# Side-chain replacements in a nanobody designed against a Sphingomonadales nucleotidyl transferase domain protein

A leucine set between two glycines, on a strand beside a helix, marked the binding site on the target, a polymerase nucleotidyl transferase domain-containing protein from Sphingomonadales. All structures and effects described here were computed by comparing predicted interfaces, and none was measured.

Target sequence: MTRILEVFGFGSFFRGAKDAKDIDILLIHQSSDPASCRFAIECKAHFQHHLPNVDVVMLSKTEEAQKQFIAKSGALGLGTIASKDSRMQVSNMARLIIRRNEITTEVPSC

Starting nanobody sequence: EVQLLESGGGLVQPGGSLRLSCAASGRTSSIYNMGWFRQAPGKGREFVATISKDDGSTYYGDSVKGRFTISRDNSKNTAYLQMNSLRAEDTAVYYCAANQVNIYYYSDSLYYLYWGQGTQVTVSS

Predicted complex (target, then binder):
């Protein structure tokens, strides 16, 4: 059974703040059953392995509907991780997150 | 790791057609997005088209919409760009690009990790 995890970025890093050191990631897992929660936890660990100073918030779809965290934090949708090859997919996404920040923060804004 | 090899570029008259191919090798079963970008002399890379491996969704840059069609053949791990009604402003080096994760920013070249060497397309009368 293939599970899907939605990934969002929030906080000052994703708003383009020049001095942002913390990377804030929101993971939305499909349901609250043990397998769905375990998949999200595994992906969190993979993100923590690849990203320095990452803070990870995990919510089910139901919890997000109740909390409205995405709207309240202004979270930016980044993509999805599938349970098949999740380790490699997280690695790919982490590399793109870091590369985006390096180019964005090094370009002078006038 | 994925390697991409473009082919099918060349010289064509305005109004003509050309089909580009991008053959992927390596860990091809994990490719999620495959797409095409182009770079004209003195310009940055412009998004042309992308196709998602999962659901086959296709997306096009505004300048090519209605004239270009992206497709793929999963059995050959190859993406195709059919270019019709070509114009002088389509002259560029065309690059195949890919990533191995579903990223929503498919029109931004910064969100592709793997790139081919490029193939030249020249539209000239």
């Amino acid at each position: 059974m293939t599970r899907i995890l939605e990934v969002f970025g929030f906080g000052s890093f994703f708003r383009g703040a020049k001095d942002a050191k913390d990377i804030d990631i929101l993971l939305i897992h499909q349901s609250s059953d043990p397998a769905s929660c375990r998949f999200a936890i595994e992906c969190k660990a993979h993100f923590q392995h690849h990203l320095p100073n990452v803070d990870v918030v995990m919510l089910s779809k139901t919890e997000e509907a109740q909390k409205q965290f995405i709207a309240k934090s202004g979270a930016l949708g980044l993509g999805t991780i599938a349970s098949k090859d999740s380790r490699m997919q997280v690695s790919n996404m982490a590399r793109l997150i870091i590369r985006r920040n390096e180019i964005t923060t090094e370009v002078p804004s006038c | 790791e994925v390697q991409l090899l473009e082919s099918g570029g060349g010289l064509v008259q305005p109004g003509g057609s050309l089909r580009l191919s991008c053959a992927a090798s390596g860990r091809t079963s994990s490719i999620y997005n495959m797409g095409w970008f182009r770079q004209a002399p003195g310009k940055g890379r412009e998004f042309v088209a992308t196709i998602s491996k999962d659901d086959g969704s296709t997306y096009y840059g505004d300048s090519v919409k209605g004239r270009f069609t992206i497709s793929r053949d999963n059995s050959k791990n190859t993406a195709y760009l059919q270019m019709n009604s070509l114009r002088a402003e389509d002259t560029a080096v065309y690059y195949c690009a890919a990533n191995q994760v579903n990223i929503y920013y498919y029109s931004d070249s910064l969100y592709y990790l793997y790139w081919g060497q490029g193939t030249q397309v020249t539209v000239s009368s």

Residues are numbered sequentially along each chain, without an antibody numbering scheme. In the starting model, the binder's CDR3 loop lay along the target strand from Gly77 to Thr80 and across the helix from Met88 to Ile103, while CDR1 reached target Met88. Each mutant was made from the best design so far.

## Isoleucine in place of Leu110

Binder Leu110 rested against target Ile103, and its backbone hydrogen-bonded to target Arg99. With isoleucine here, predicted affinity stayed about level with the starting design, which remained the best design so far. The new residue still met target Ile103, although the bond to Arg99 was lost, as was the backbone bond from binder Gln100 to target Asn92. Either aliphatic shape apparently suited this end of the helix.

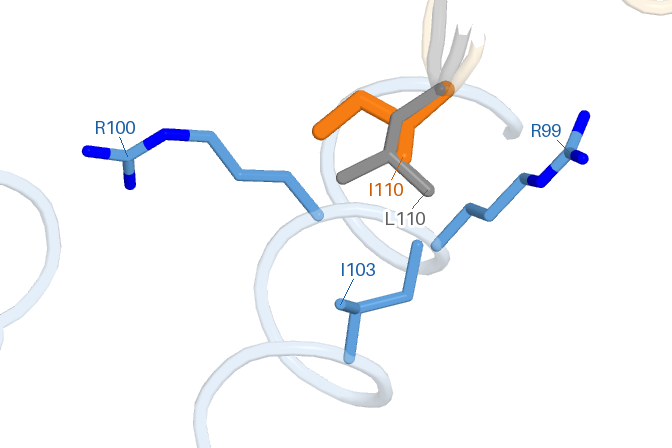
Isoleucine in place of binder Leu110 near target Arg99, Arg100 and Ile103, with the old side chain gray, the new one orange and target residues blue. Here and below, any dashes link polar atoms that lie close in one sampled model; a bond that most other predictions lack is treated as absent in the text.

## Proline in place of Tyr104 and leucine in place of Tyr105

Binder Tyr104 lay along target Gly77 to Thr80 and paired its backbone with Leu78. Binder Tyr105 touched Leu78 and hydrogen-bonded to the Gly77 backbone. Relative to the best design so far, proline and leucine at these positions were predicted to strongly disfavor complex formation. The mutant could not be placed reliably. Proline lacks an amide hydrogen and may have spoiled the backbone pairing, but this mutant did not separate the two replacements.

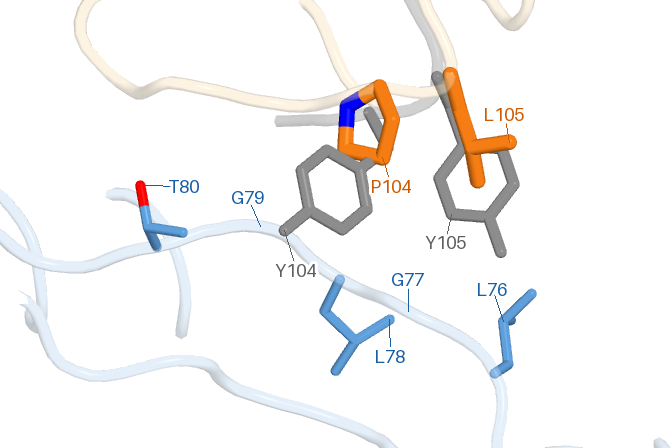
Proline and leucine in place of binder Tyr104 and Tyr105, with target Leu76 to Thr80.

## Histidine in place of Gln100

Binder Gln100 leaned on target Met88 and hydrogen-bonded to Asn92 through both backbone and side chain. Here histidine sharply lowered predicted binding, and no dependable binding mode emerged. A rigid ring probably could not follow the path of the flexible amide across the helix.

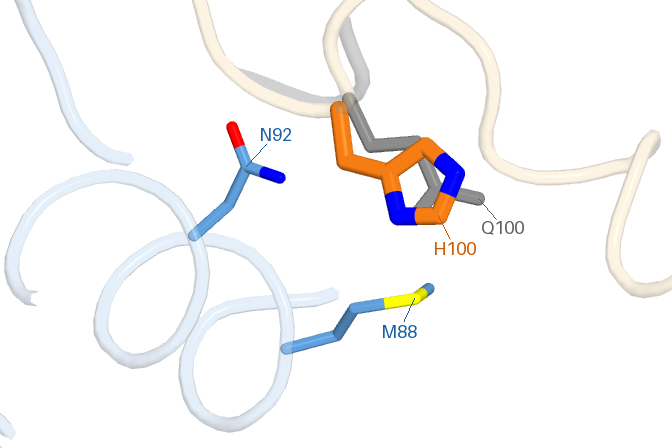
Histidine in place of binder Gln100, with target Met88 and Asn92.

## Phenylalanine in place of Tyr105 and Leu113

Binder Tyr105 contacted target Gly77 and Leu78, while binder Leu113 sat against target Asn92, Arg95 and Leu96. The binder bearing both phenylalanines was predicted to stick about as well as the best design so far, and was not kept. Phe105 gave up the Gly77 bond but touched target Leu76 and Leu78, and Phe113 kept leucine's partners. Binder Gln100 and Leu110 lost their hydrogen bonds to the target. Nonpolar contact may have offset these losses.

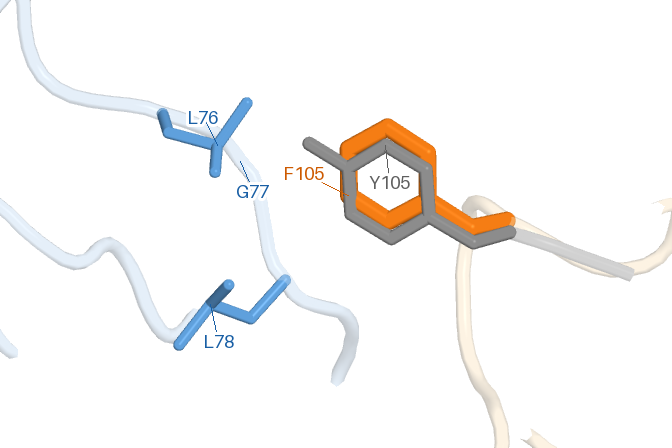
Phenylalanine in place of binder Tyr105, with target Leu76, Gly77 and Leu78.

## Glutamine in place of Tyr112

Binder Tyr112 hydrogen-bonded to target Arg99 through its backbone. With glutamine, predicted affinity fell far below that of the best design so far. The model gave no trustworthy complex. Loss of a backbone contact is not an obvious result of this change, so the ring may have been supporting the shape of CDR3.

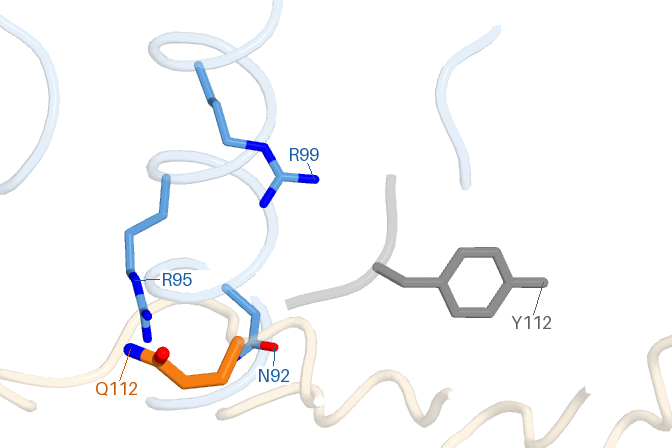
Glutamine in place of binder Tyr112, laid onto the earlier design's pose, with target Asn92, Arg95 and Arg99.

## Arginine in place of Gln100 and valine in place of Leu113

Binder Gln100 and Leu113 both met target Asn92, with the first also touching Met88 and the second Arg95 and Leu96. Relative to the best design so far, arginine and valine seemed to heavily disfavor the modelled complex. Its arrangement was left uncertain. Arginine brought bulk and positive charge toward an arginine-rich helix, and valine shortened a nonpolar contact, so either could have been responsible.

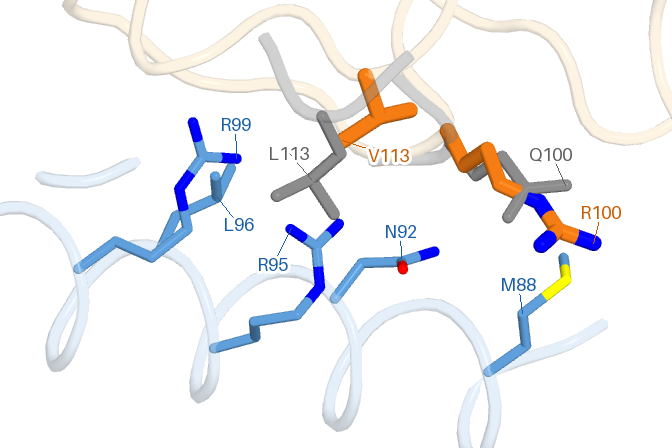
Arginine and valine in place of binder Gln100 and Leu113, with target Met88, Asn92, Arg95, Leu96 and Arg99.

## Asparagine in place of Arg27 and Ser30

Binder Arg27 and Ser30, both in CDR1, lay against target Met88. Here the two asparagines raised predicted binding, and the mutant became the best design so far. Both only grazed Met88, with Asn30 also brushing target Asp85, and binder Leu110 lost its bond to target Arg99. These contacts did not explain the gain. Removing a positive charge near a basic helix may have helped, though neither replacement was tested alone.

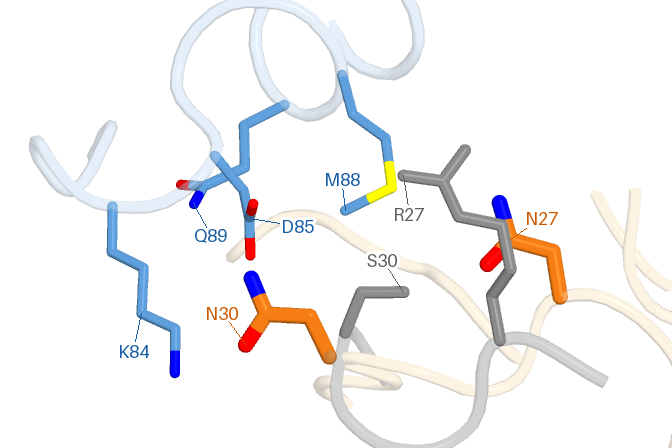
Asparagines in place of binder Arg27 and Ser30, with target Lys84, Asp85, Met88 and Gln89.

## Leucine in place of Asn30

Binder Asn30 made only light contact with target Asp85 and Met88. The binder bearing leucine was expected to stick about as well as the best design so far, so asparagine stayed. Leucine settled more fully against both residues, which suggested that extra contact at this rim of the site was worth little.

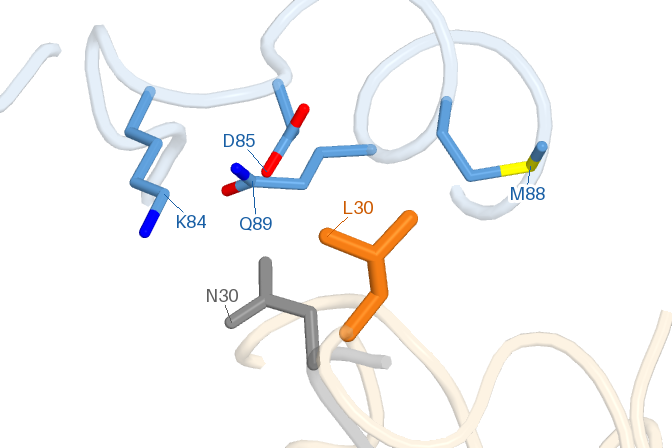
Leucine in place of binder Asn30, with target Lys84, Asp85, Met88 and Gln89.

## Proline in place of Tyr104

Binder Tyr104 covered the target strand and was paired with the Leu78 backbone. With proline as the only replacement, predicted affinity was greatly diminished versus the best design so far. No reliable pose was found. Proline was therefore enough to cause a loss like that of the earlier double mutant, probably by removing both the ring and the backbone hydrogen donor.

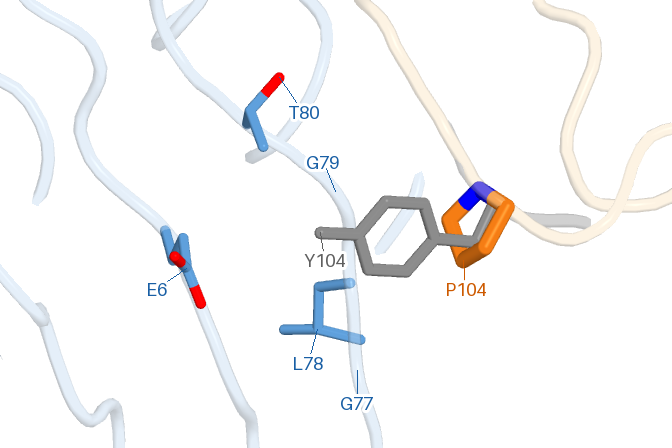
Proline in place of binder Tyr104, with target Glu6 and Gly77 to Thr80.

## Aspartate in place of Asn102

Binder Asn102 hydrogen-bonded to target Thr80 both backbone to backbone and through its side chain. Relative to the best design so far, aspartate was predicted to disfavor complex formation severely. The binder had no well-defined position. Since the two residues are nearly the same shape, the likely cause was the added charge or the loss of the side-chain donor.

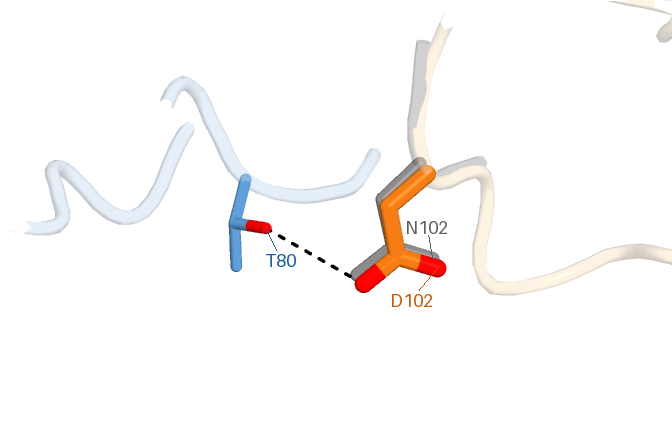
Aspartate in place of binder Asn102, with target Thr80.

## Leucine in place of Val101 and phenylalanine in place of Asn102

Binder Val101 nestled against target Gln89, Asn92 and Met93, next to the bonds between binder Asn102 and target Thr80. Here leucine and phenylalanine together greatly lowered computed binding. The docking could not be trusted. Both added bulk where strand meets helix, and phenylalanine removed the amide, but their shares of the loss were unresolved.

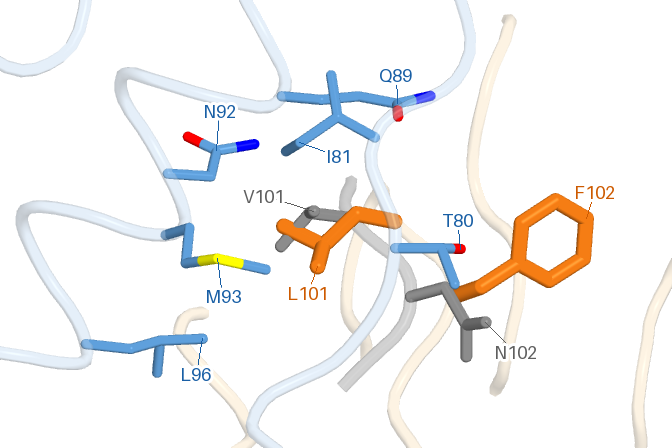
Leucine and phenylalanine in place of binder Val101 and Asn102, with target Thr80, Ile81, Gln89, Asn92, Met93 and Leu96.

## Tyrosine in place of Asn99

Binder Asn99 only skimmed target Asn92. The binder bearing tyrosine was predicted to stick far worse than the best design so far. It took up no convincing pose. So slight a contact hardly explained this, but a large ring at the base of CDR3 may have displaced the loop.

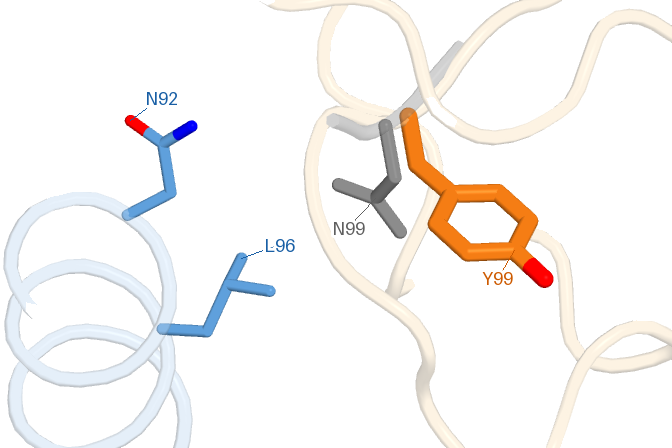
Tyrosine in place of binder Asn99, with target Asn92 and Leu96.

## Histidine in place of Asn99 and glutamine in place of Tyr111

Binder Asn99 lay near target Asn92, and binder Tyr111 both touched and hydrogen-bonded to target Arg100. With histidine and glutamine, expected affinity dropped far below that of the best design so far. The interface could not be modelled with confidence. A ring at binder position 99 may again have been too bulky, or the loss of the aromatic face beside target Arg100 may have mattered.

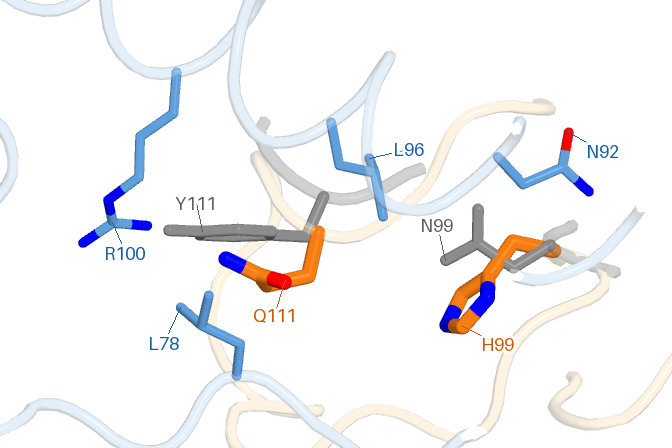
Histidine and glutamine in place of binder Asn99 and Tyr111, with target Leu78, Asn92, Leu96 and Arg100.

## Glycine in place of Tyr105

Binder Tyr105 now touched target Leu76 and Leu78 and bonded to the Gly77 backbone. Relative to the best design so far, glycine seemed to strongly disfavor the predicted complex. It made no lasting target contact, and binder Tyr104 drew away from target Thr80. Because phenylalanine had been tolerated in a double mutant, covering the leucines probably mattered more than the hydroxyl. Glycine may also have loosened the loop.

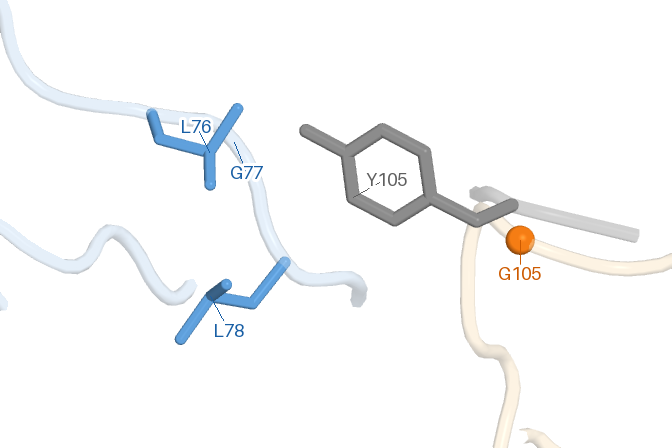
Glycine in place of binder Tyr105, with target Leu76, Gly77 and Leu78.

## Histidine in place of Tyr112

Binder Tyr112 still held target Arg99 through a backbone hydrogen bond. Here histidine greatly raised predicted binding and was carried forward. That bond persisted, and binder Tyr114 gained one to target Asn92, while binder Gln100 lost its backbone bond to Asn92 and binder Tyr105 left target Leu76. Given the result with glutamine, a compact ring may have supported the loop while letting it settle better, although the contacts alone did not account for so large a gain.

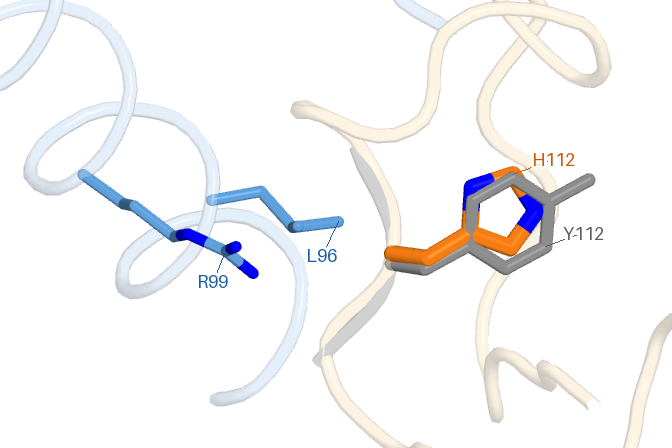
Histidine in place of binder Tyr112, with target Leu96 and Arg99.

## Valine in place of Ile103 and aspartate in place of Tyr111

Binder Ile103 sat in a nonpolar patch formed by target Leu78, Met93 and Leu96, and binder Tyr111 lay against target Arg100. The binder bearing valine and aspartate was predicted to stick much worse than the best design so far. No credible complex formed, despite the chance of a salt bridge to Arg100. An underfilled patch, the missing ring or both could have been the cause.

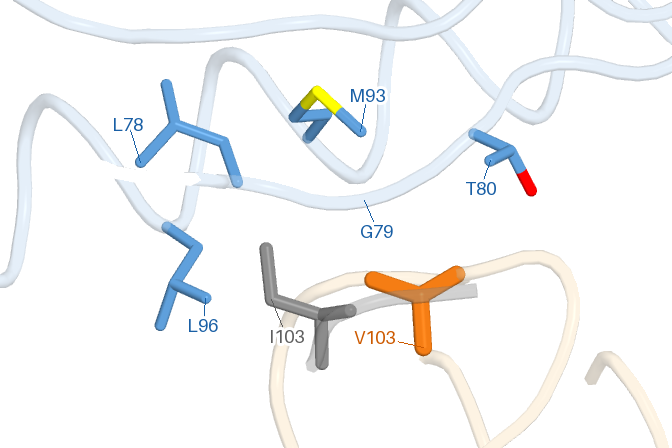
Valine in place of binder Ile103, with target Leu78, Gly79, Thr80, Met93 and Leu96.

## Tyrosine in place of Asn30 and Val101

Binder Asn30 by now touched target Asp85 and Met88 and hydrogen-bonded to Asp85, while binder Val101 still met target Gln89, Asn92 and Met93. With both tyrosines, predicted affinity was far lower than for the best design so far. The pose was unresolved. Position 30 had accepted leucine, so crowding at position 101 seemed the likelier cause, though it was not isolated.

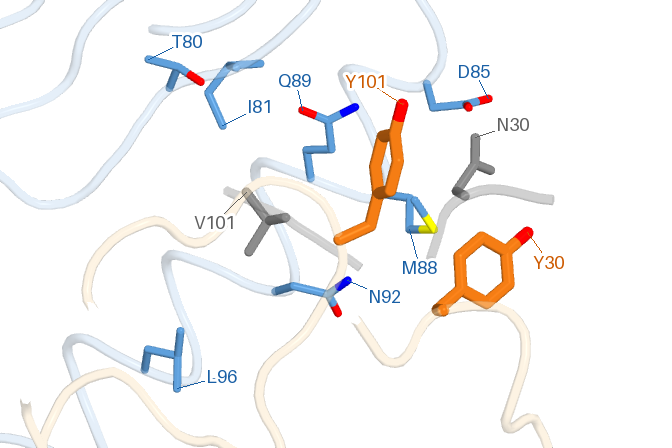
Tyrosines in place of binder Asn30 and Val101, with target Thr80, Ile81, Asp85, Met88, Gln89, Asn92 and Leu96.

## Phenylalanine in place of Ile103

Binder Ile103 bridged target Leu78, Met93 and Leu96. Relative to the best design so far, phenylalanine was predicted to favor complex formation, and it was kept. The ring met the same residues and probably filled the space among them more completely. Binder Asn99 now reached target Leu96, binder Gln100 regained its backbone bond to target Asn92, and binder Asn30 shifted from target Asp85 to Gln89. A salt bridge between binder Glu1 and target Arg95 was lost.

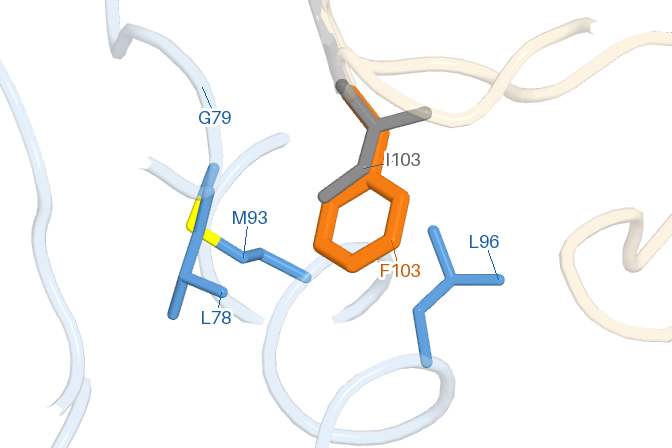
Phenylalanine in place of binder Ile103, with target Leu78, Gly79, Met93 and Leu96.

## Valine in place of Phe103 and leucine in place of Tyr114

Binder Phe103 occupied the nonpolar patch, and binder Tyr114 hydrogen-bonded to target Arg95. Here valine and leucine steeply lowered predicted binding and were not kept. The binder's placement was unreliable. The result fitted a need for bulk at position 103, but leucine also removed a hydroxyl, and valine was never tested alone.

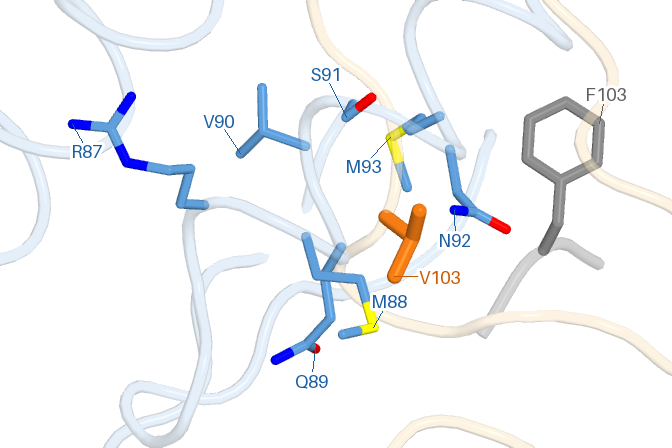
Valine in place of binder Phe103, laid onto the earlier design's pose, with target Arg87 to Met93.

## The final design and the target's preferences

The best design overall carried asparagine in place of Arg27 and Ser30, phenylalanine in place of Ile103 and histidine in place of Tyr112. Its interface was confidently modelled, and its predicted binding was far better than that of the starting design.

Final nanobody sequence: EVQLLESGGGLVQPGGSLRLSCAASGNTSNIYNMGWFRQAPGKGREFVATISKDDGSTYYGDSVKGRFTISRDNSKNTAYLQMNSLRAEDTAVYYCAANQVNFYYYSDSLYHLYWGQGTQVTVSS

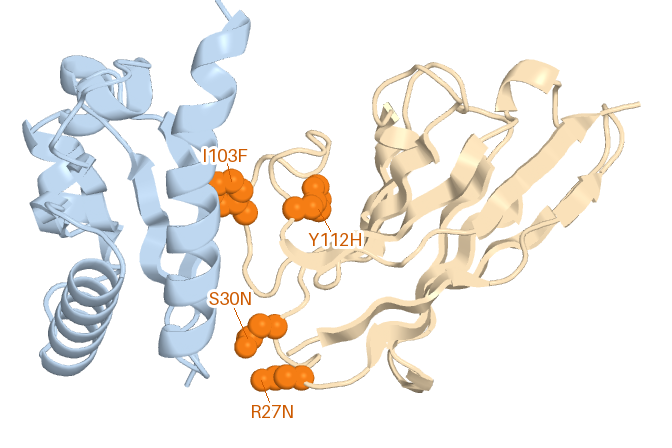
The whole final complex, with the target pale blue, the binder pale orange and the side chains that differ from the start as orange spheres.

The predictions favored a CDR3 that gripped the target's strand and helix together. Along the strand, they favored a neutral amide at binder position 102 for target Thr80, a tyrosine at 104 with its backbone free to pair with Leu78, and an aromatic ring at 105. Between strand and helix, the patch of target Leu78, Met93 and Leu96 was best served by phenylalanine at binder position 103.

Along the helix, the predictions favored keeping binder Asn99, Gln100 and Val101 around target Asn92, with leucine or phenylalanine at binder position 113 and histidine at 112 beside target Arg99. Binder Tyr111 and Tyr114 appeared worth keeping against target Arg100 and Arg95, although each was changed only in pairs. Binder positions 30 and 110 were more permissive, and CDR1 did better with the two asparagines.

The predictions argued against proline at binder position 104, glycine at 105, aspartate at 102, glutamine at 112 and rings at 99 or 100. On evidence from double mutants only, they also discouraged enlarging Val101 or shrinking the residue at 103.